Antibody variants against the carrier domain of cpsA

The target was the carrier domain of the non-canonical nonribosomal peptide synthetase cpsA from Aspergillus campestris.

Target sequence: QDASTTISRLRKIWHSVLPGCSRHIEDGDTFHALGGTSLQAAMLLIRMKREFSVELTAVMVYEQFTLAQMARYVDEGG

Starting antibody Fv, numbered sequentially along each chain: VH: EVTLKESGPALVKPTQTLTLTCTFSGFDESEILPAAGWIRQPPGKALEWLANILWESVQKYNPSLKNRLTISKDTSKNQVVLTMTNMDPVDTATYYCARVARRTFPVWGQGTMVTVSS VL: DIQMTQSPSSLSASVGDRVTITCLASEDIDKNLAWYQQKPGKAPKLLIYAASSLASGVPSRFSGSGSGTDYTLTISSLQPEDFATYYCQQHRRLPLTFGGGTKVEIK

A model of the two together, with the target as the first chain:
């Protein structure tokens, strides 16, 4: 059984908190550009803390991180 | 591959501020400077984590020392800088910088001895 | 803070011996445990992370095991270059904390 890579796990989490996003979420997408709301960002922060034990800021979620960059931050141990 | 080197050894007087630099080599310069941390080891004693800096500027500090520590990146010089205020003889130690991955330290510098005495 | 207790603090062994070192965490760290080797005058070297994952370039005679609060580093057949001090480090949560070390000496 393949262990999921961080980016694969994150893509699934982003899809789960963005039910209105029907297209494939690309490595270069940001949460904000996919139409994420502040409620959905709060849900994402909770999931990130639960799933990966990482602390994120709202700015990181909305403006700074692509999916790939968030995966790198998780791998750094943020 | 990635290597790190701390600034040279230092003699510091009590109450002075210590500034240490860690210079990175062997990384992809088109990317953000690697995540880094500082760990110290007093002579004959165990290791103590001081601080990590992640991403562009996300700082994490040992709370027992957080009022005394500042960690930053100077990307123009490929350096991570640690500043520690109000030095005391108990702070005498070898100070290491290290690359950070998953809250572990896979690559370390050679270490630099900091002696605090009058 | 998560306290890490290593045992023994030192041990004497011969080349070829099987050596085990233990590390006890004050709370469940969910296999977030690393092991480091340090020789005199040198920086520590990462051996094991995530309790049992071998770091790149580390000989297969080193292995890690454990879960919850109890963790073990094993050297299956001690070599001359393995005489060093070994430290555990929890990487579950901040502040990152290290064990007190185990010195492995020539018998």
């Amino acid at each position: 059984q393949d262990a999921s890579t961080t980016i694969s796990r994150l893509r699934k989490i982003w899809h789960s908190v963005l039910p209105g996003c029907s297209r494939h979420i690309e490595d270069g997408d940001t949460f904000h550009a996919l139409g994420g709301t502040s409620l959905q960002a709060a849900m994402l922060l909770i999931r990130m803390k639960r799933e990966f034990s990482v602390e994120l800021t709202a700015v990181m979620v909305y403006e700074q991180f692509t999916l790939a960059q968030m995966a790198r931050y998780v791998d750094e141990g943020g | 591959e990635v290597t790190l080197k701390e600034s040279g050894p230092a003699l510091v007087k009590p109450t002075q501020t210590l500034t240490l630099t860690c210079t990175f080599s062997g990384f992809d310069e088109s990317e953000i400077l690697p995540a880094a941390g500082w760990i110290r080891q007093p002579p004959g004693k165990a290791l103590e984590w001081l601080a990590n800096i992640l991403w562009e500027s996300v700082q994490k500090y040992n709370p027992s020392l957080k009022n005394r520590l500042t960690i930053s990146k100077d990307t123009s010089k490929n350096q991570v800088v640690l500043t520690m205020t109000n030095m005391d003889p108990v702070d005498t130690a070898t100070y290491y910088c290290a690359r950070v991955a998953r809250r572990t330290f896979p690559v370390w510098g050679q270490g630099t001895m900091v002696t605090v005495s009058s | 803070d998560i306290q890490m207790t290593q045992s023994p603090s030192s041990l004497s062994a011969s080349v070829g011996d099987r050596v085990t070192i233990t590390c006890l965490a004050s709370e469940d760290i969910d296999k977030n445990l690393a092991w480091y080797q340090q020789k005199p005058g040198k920086a520590p070297k990462l051996l094991i992370y995530a309790a049992s994952s071998l770091a790149s370039g580390v000989p297969s005679r080193f292995s890690g095991s454990g879960s919850g609060t109890d963790y073990t580093l094993t050297i299956s057949s001690l070599q001359p270059e393995d005489f060093a001090t070994y430290y555990c480090q929890q990487h579950r949560r901040l502040p990152l904390t290290f064990g007190g070390g185990t010195k492995v000496e020539i018998k």

All structures and binding outcomes were computed rather than measured.

The first design put glutamine in place of heavy-chain Arg103, which hydrogen-bonded to the target backbone at Ser53, Gly77 and Gly78. Predicted binding suffered. No reliable bound arrangement emerged, perhaps because the shorter, neutral glutamine could not bridge those backbone groups.

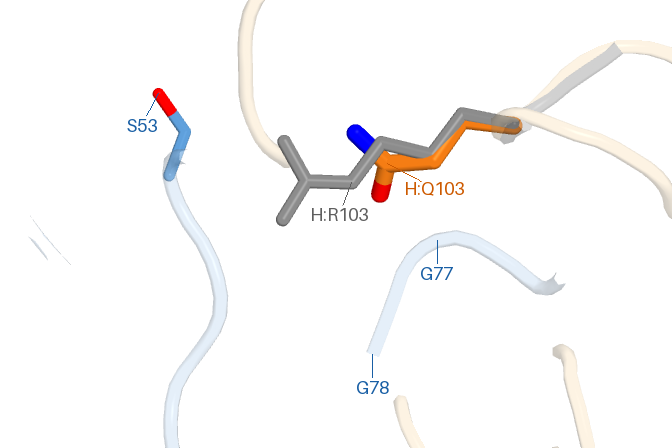
Glutamine (orange) in place of heavy-chain Arg103 (gray), overlaid on the earlier pose, with target Ser53, Gly77 and Gly78 (blue). In every panel, a dashed line is a polar contact in that particular model; the text counts only contacts that most of the models share.

The next design put methionine, glutamine and tyrosine in place of heavy-chain Pro34, Trp55 and Arg102, respectively. On the target, the proline grazed Arg72, the tryptophan covered Phe65, Gln69, Arg72 and Tyr73, and the arginine hydrogen-bonded to Thr6 and salt-bridged Asp75. Under these replacements, computed affinity went down. The complex could not be modelled confidently; lost packing or charge pairing may have contributed.

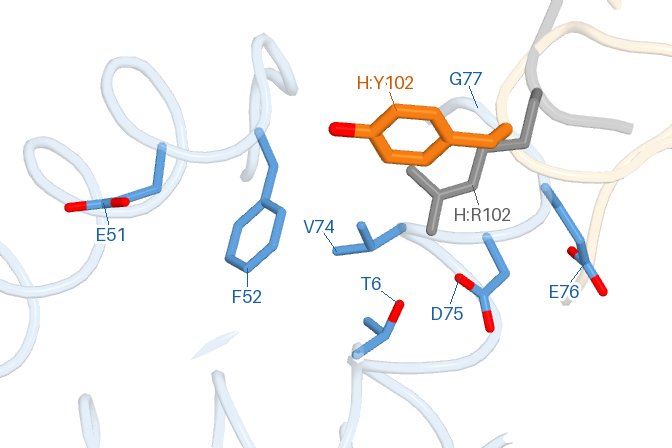
Tyrosine in place of heavy-chain Arg102, with target Thr6 and Asp75.

A design was then built with tyrosine in place of light-chain Leu94, which had no stable target contact. It was predicted to be much the stronger binder and became the incumbent. The tyrosine hydrogen-bonded to the backbone of target Gly77, a plausible source of the gain, since leucine's side chain cannot do so. Heavy-chain Ile32 also settled against target Arg72, although heavy-chain Arg103 lost its bonds to the target's terminal glycines.

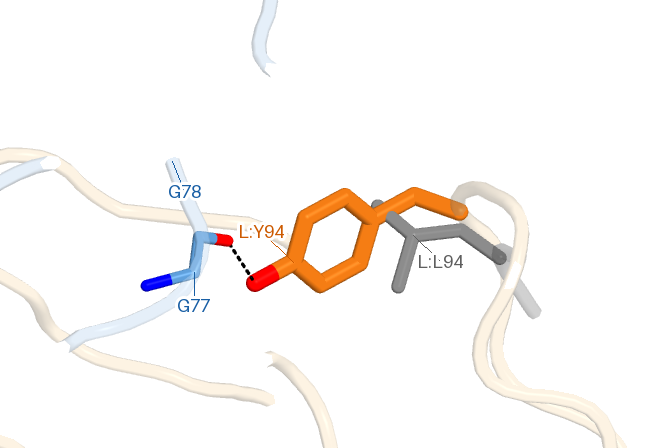
Tyrosine in place of light-chain Leu94, with target Gly77 and Gly78.

Leucine was tried in place of heavy-chain Glu56, which made no lasting contact. Modelled binding suffered. The leucine reached target Phe65, but heavy-chain Trp55 lost its packing against target Phe65 and Tyr73, suggesting that the neighbors competed for one surface.

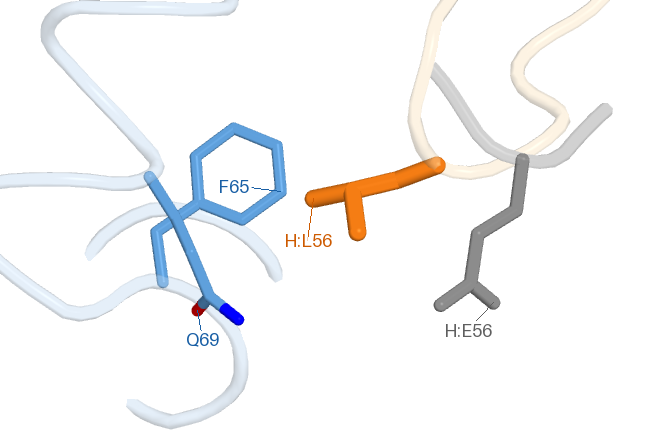
Leucine in place of heavy-chain Glu56, with target Phe65 and Gln69.

Next came leucine in place of heavy-chain Val58, which rested against target Tyr73. Predicted affinity went down sharply. The model gave no dependable complex; possibly this site needed a side chain branched close to the backbone, as valine is and leucine is not.

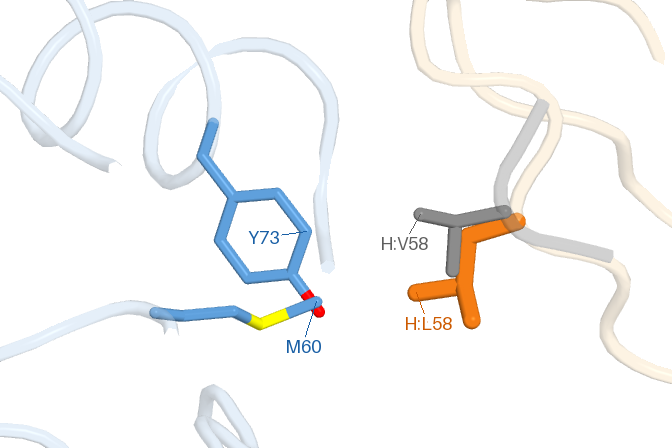
Leucine in place of heavy-chain Val58, with target Met60 and Tyr73.

Another design carried tyrosine in place of heavy-chain Ala101, which only brushed target Asp75 and Glu76. It was the stronger predicted binder and became the incumbent. The ring lay against target Asp75, and this added surface apparently outweighed a lost backbone hydrogen bond between heavy-chain Arg102 and target Glu76.

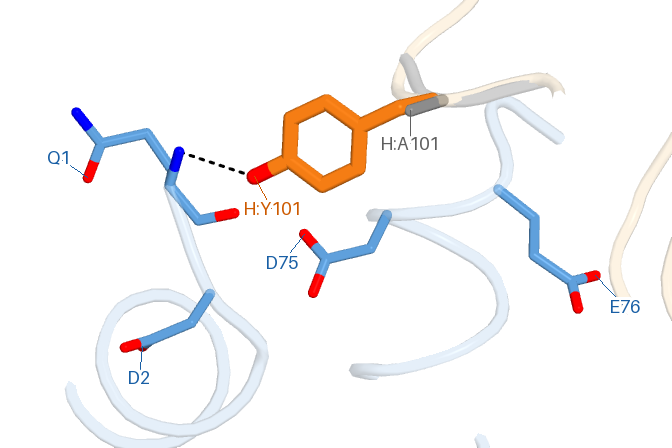
Tyrosine in place of heavy-chain Ala101, with target Gln1, Asp75 and Glu76.

With both tyrosines retained, leucine was again put in place of heavy-chain Glu56, which still lacked a steady partner. Computed binding suffered badly. The leucine met target Phe65 while heavy-chain Trp55 lost target Tyr73, again suggesting a poor fit beside the bulky tryptophan.

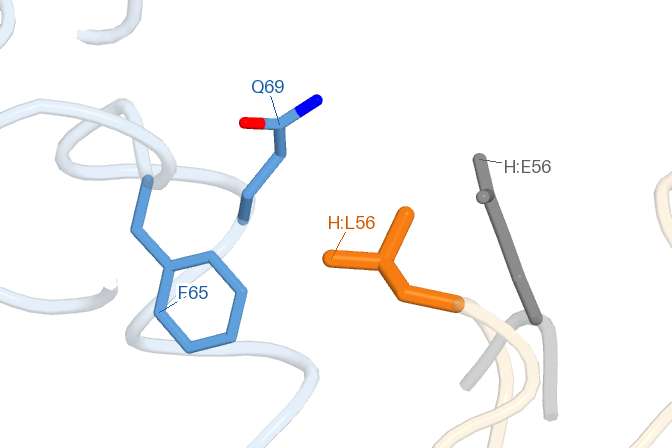
Leucine in place of heavy-chain Glu56, with target Phe65 and Gln69.

Arginine was then put in place of heavy-chain Leu54, which packed against target Tyr73 and Glu76. Under this replacement, expected affinity fell steeply. No convincing bound structure was found. Despite the nearby glutamate, a long, charged side chain was probably hard to accommodate at this packed site.

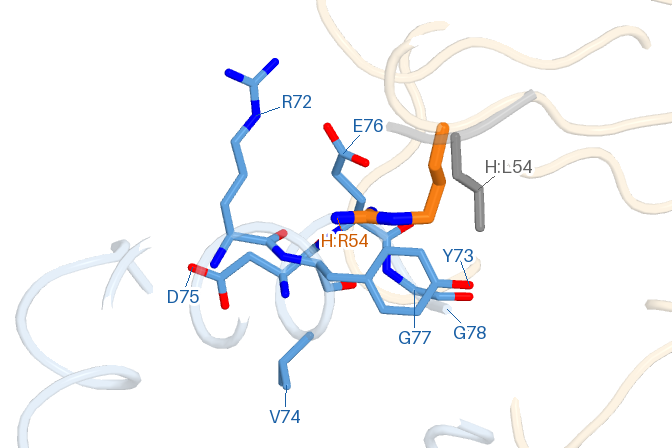
Arginine in place of heavy-chain Leu54, overlaid on the earlier pose, with target Tyr73 and Glu76.

A combined design put aspartate, methionine and glutamine in place of heavy-chain Ile32, Val100 and Arg103, respectively. On the target, the isoleucine contacted Arg72, the valine skimmed Glu76, and the arginine bonded to the backbone of Phe52 and Ser53. The design was predicted to be far weaker than the incumbent. Its placement was uncertain; the glutamine had been unfavorable alone, but its share here could not be separated.

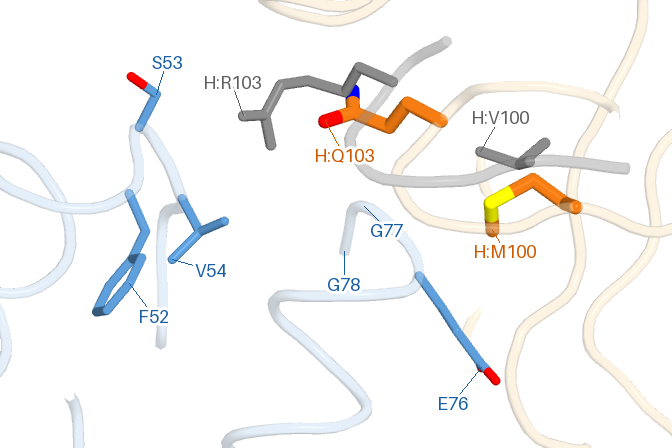
Glutamine and methionine in place of heavy-chain Arg103 and Val100, with target Phe52, Ser53 and Glu76.

Isoleucine was tried in place of heavy-chain Trp55, which lay across target Phe65, Gln69, Arg72 and Tyr73. Predicted binding improved, and the replacement was kept. The isoleucine traded packing against target Phe65 for Glu76, preserving the other contacts and a backbone hydrogen bond to that glutamate. Heavy-chain Glu56 now touched target Phe65 and hydrogen-bonded to Gln69, as though the smaller neighbor had made room.

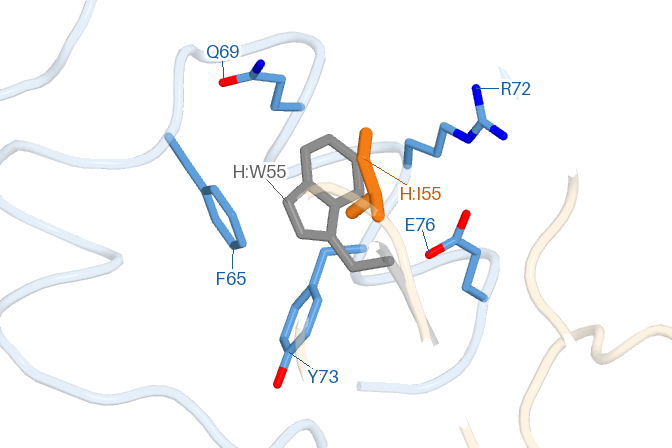
Isoleucine in place of heavy-chain Trp55, with target Phe65, Gln69, Arg72, Tyr73 and Glu76.

Tyrosine went in place of heavy-chain Ile32, which leaned on target Arg72. Computed affinity held about steady, and the incumbent stayed. The ring met the same arginine, so its extra bulk seemed to add little.

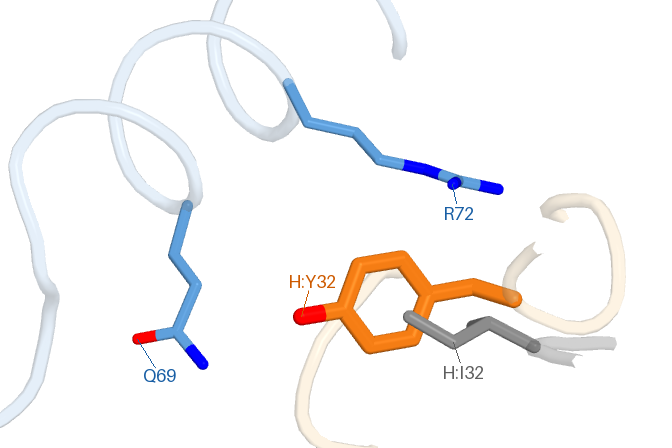
Tyrosine in place of heavy-chain Ile32, with target Gln69 and Arg72.

The following design had tyrosine in place of heavy-chain Leu54, which contacted target Tyr73 and Glu76. It was the weaker binder in the prediction. The ring extended to target Gly77 and Gly78, but heavy-chain Ile55, Lys60 and Arg102 lost contacts with target Glu76, Gly78 and Thr6, respectively. Its reach apparently came at their expense.

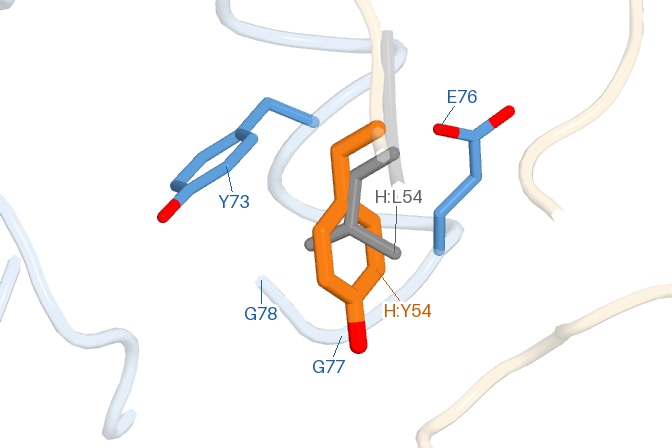
Tyrosine in place of heavy-chain Leu54, with target Tyr73, Glu76, Gly77 and Gly78.

Glutamate, glutamine and tyrosine were next put in place of heavy-chain Ile32, Pro34 and Arg103, respectively. The isoleucine and, faintly, the proline touched target Arg72, while the arginine bonded to the target backbone at Ser53, Glu76 and Gly78. Modelled binding suffered. Yet the glutamate salt-bridged target Arg72, the glutamine still grazed it, and the tyrosine kept the backbone bonds, so the contacts did not explain the loss.

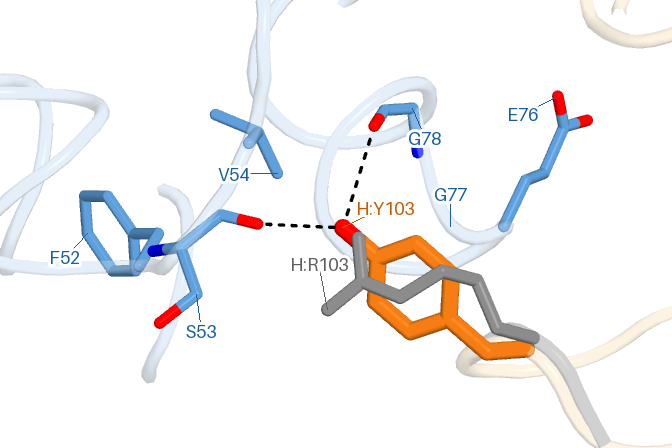
Tyrosine in place of heavy-chain Arg103, with target Ser53, Glu76, Gly77 and Gly78.

Another combination put phenylalanine in place of both heavy-chain Leu33 and light-chain Tyr94, and glutamate in place of heavy-chain Arg103. The leucine's backbone bonded to target Arg72, while the tyrosine and arginine held the backbone of the target's tail. Under these replacements, predicted affinity dropped greatly. No trustworthy complex resulted. Removing the tyrosine hydroxyl and bringing negative charge toward backbone oxygens were both plausible causes.

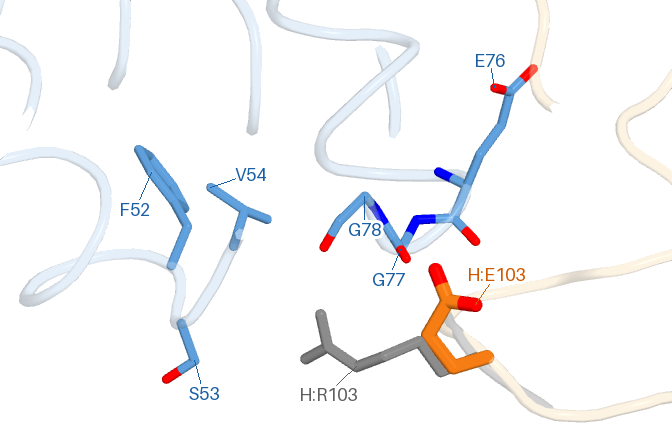
Glutamate in place of heavy-chain Arg103, overlaid on the earlier pose, with target Ser53, Gly77 and Gly78.

A design was built from the incumbent with glycine, leucine and isoleucine in place of heavy-chain Ile32, Glu56 and Val58, respectively. On the target, the old isoleucine touched Arg72, the glutamate Phe65 and Gln69, and the valine Met60 and Tyr73. This was the stronger predicted binder, and all three replacements were carried forward. The glycine scarcely reached target Arg72, which gained a bond to the backbone of heavy-chain Glu31. The leucine packed against target Phe65 and Gln69, and the new isoleucine spanned target Met60, Phe65 and Tyr73. Fuller hydrophobic coverage may have helped now that the neighboring tryptophan was gone, although no single replacement could be credited.

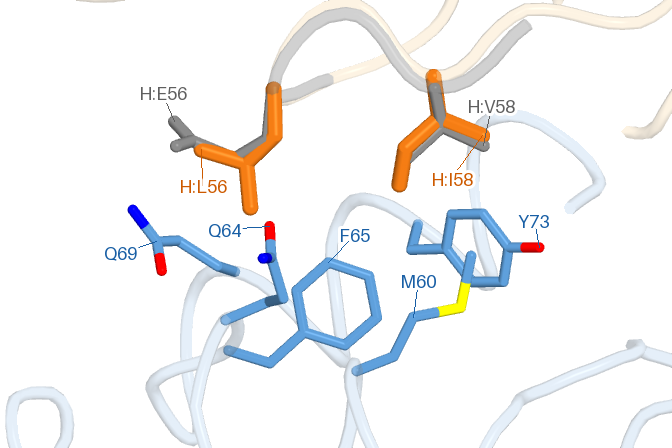
Leucine and isoleucine in place of heavy-chain Glu56 and Val58, with target Met60, Phe65, Gln69 and Tyr73.

On this background, tyrosine was put in place of heavy-chain Leu54, still seated against target Tyr73 and Glu76. Computed binding suffered. The ring again reached the terminal glycines, while heavy-chain Lys60 lost its hydrogen bond to target Tyr73 and its contact with Gly78, consistent with crowding.

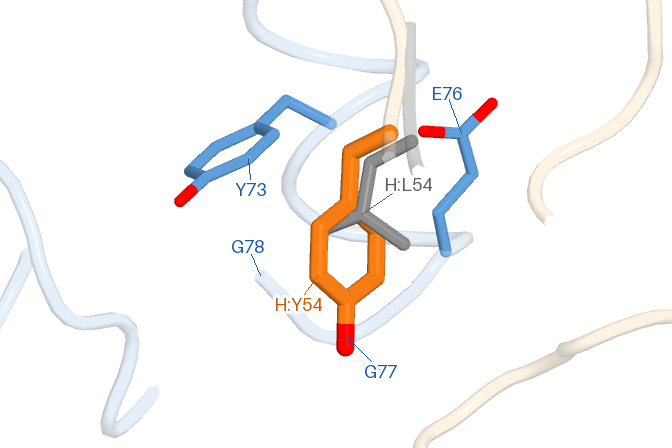
Tyrosine in place of heavy-chain Leu54, with target Tyr73, Glu76, Gly77 and Gly78.

The best design overall, predicted to bind far better than the start and modelled with confidence, carried light-chain Tyr94 and heavy-chain Gly32, Ile55, Leu56, Ile58 and Tyr101.

Its sequence was: VH: EVTLKESGPALVKPTQTLTLTCTFSGFDESEGLPAAGWIRQPPGKALEWLANILILSIQKYNPSLKNRLTISKDTSKNQVVLTMTNMDPVDTATYYCARVYRRTFPVWGQGTMVTVSS VL: DIQMTQSPSSLSASVGDRVTITCLASEDIDKNLAWYQQKPGKAPKLLIYAASSLASGVPSRFSGSGSGTDYTLTISSLQPEDFATYYCQQHRRYPLTFGGGTKVEIK

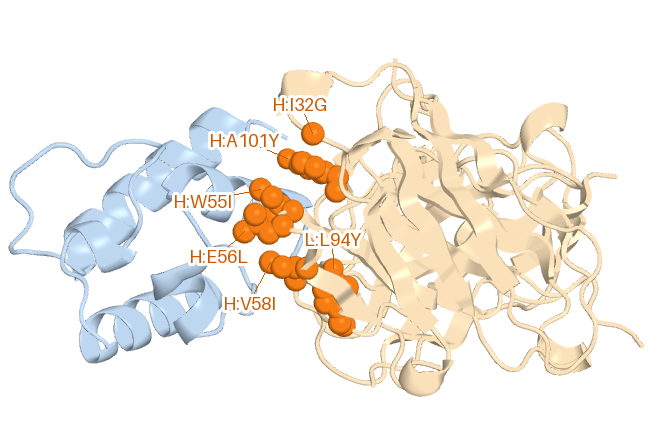
The final complex, with the target pale blue, the binder pale orange and the replaced side chains as orange spheres.

The predictions favored aliphatic side chains over the target surface around Met60, Phe65 and Tyr73, supplied by heavy-chain Leu54, Ile55, Leu56 and Ile58. Near target Ser53 and the tail they favored hydrogen-bond donors, notably heavy-chain Arg103 and light-chain Tyr94, while heavy-chain Tyr101 and Arg102 met target Asp75 with a ring and a positive charge. Target Arg72 was hydrogen-bonded by the binder's backbone, and heavy-chain position 32 appeared tolerant. In the heavy chain, the predictions disfavored arginine or tyrosine at 54, leucine at 58, leucine at 56 beside Trp55, and every design that gave up Arg102 or Arg103.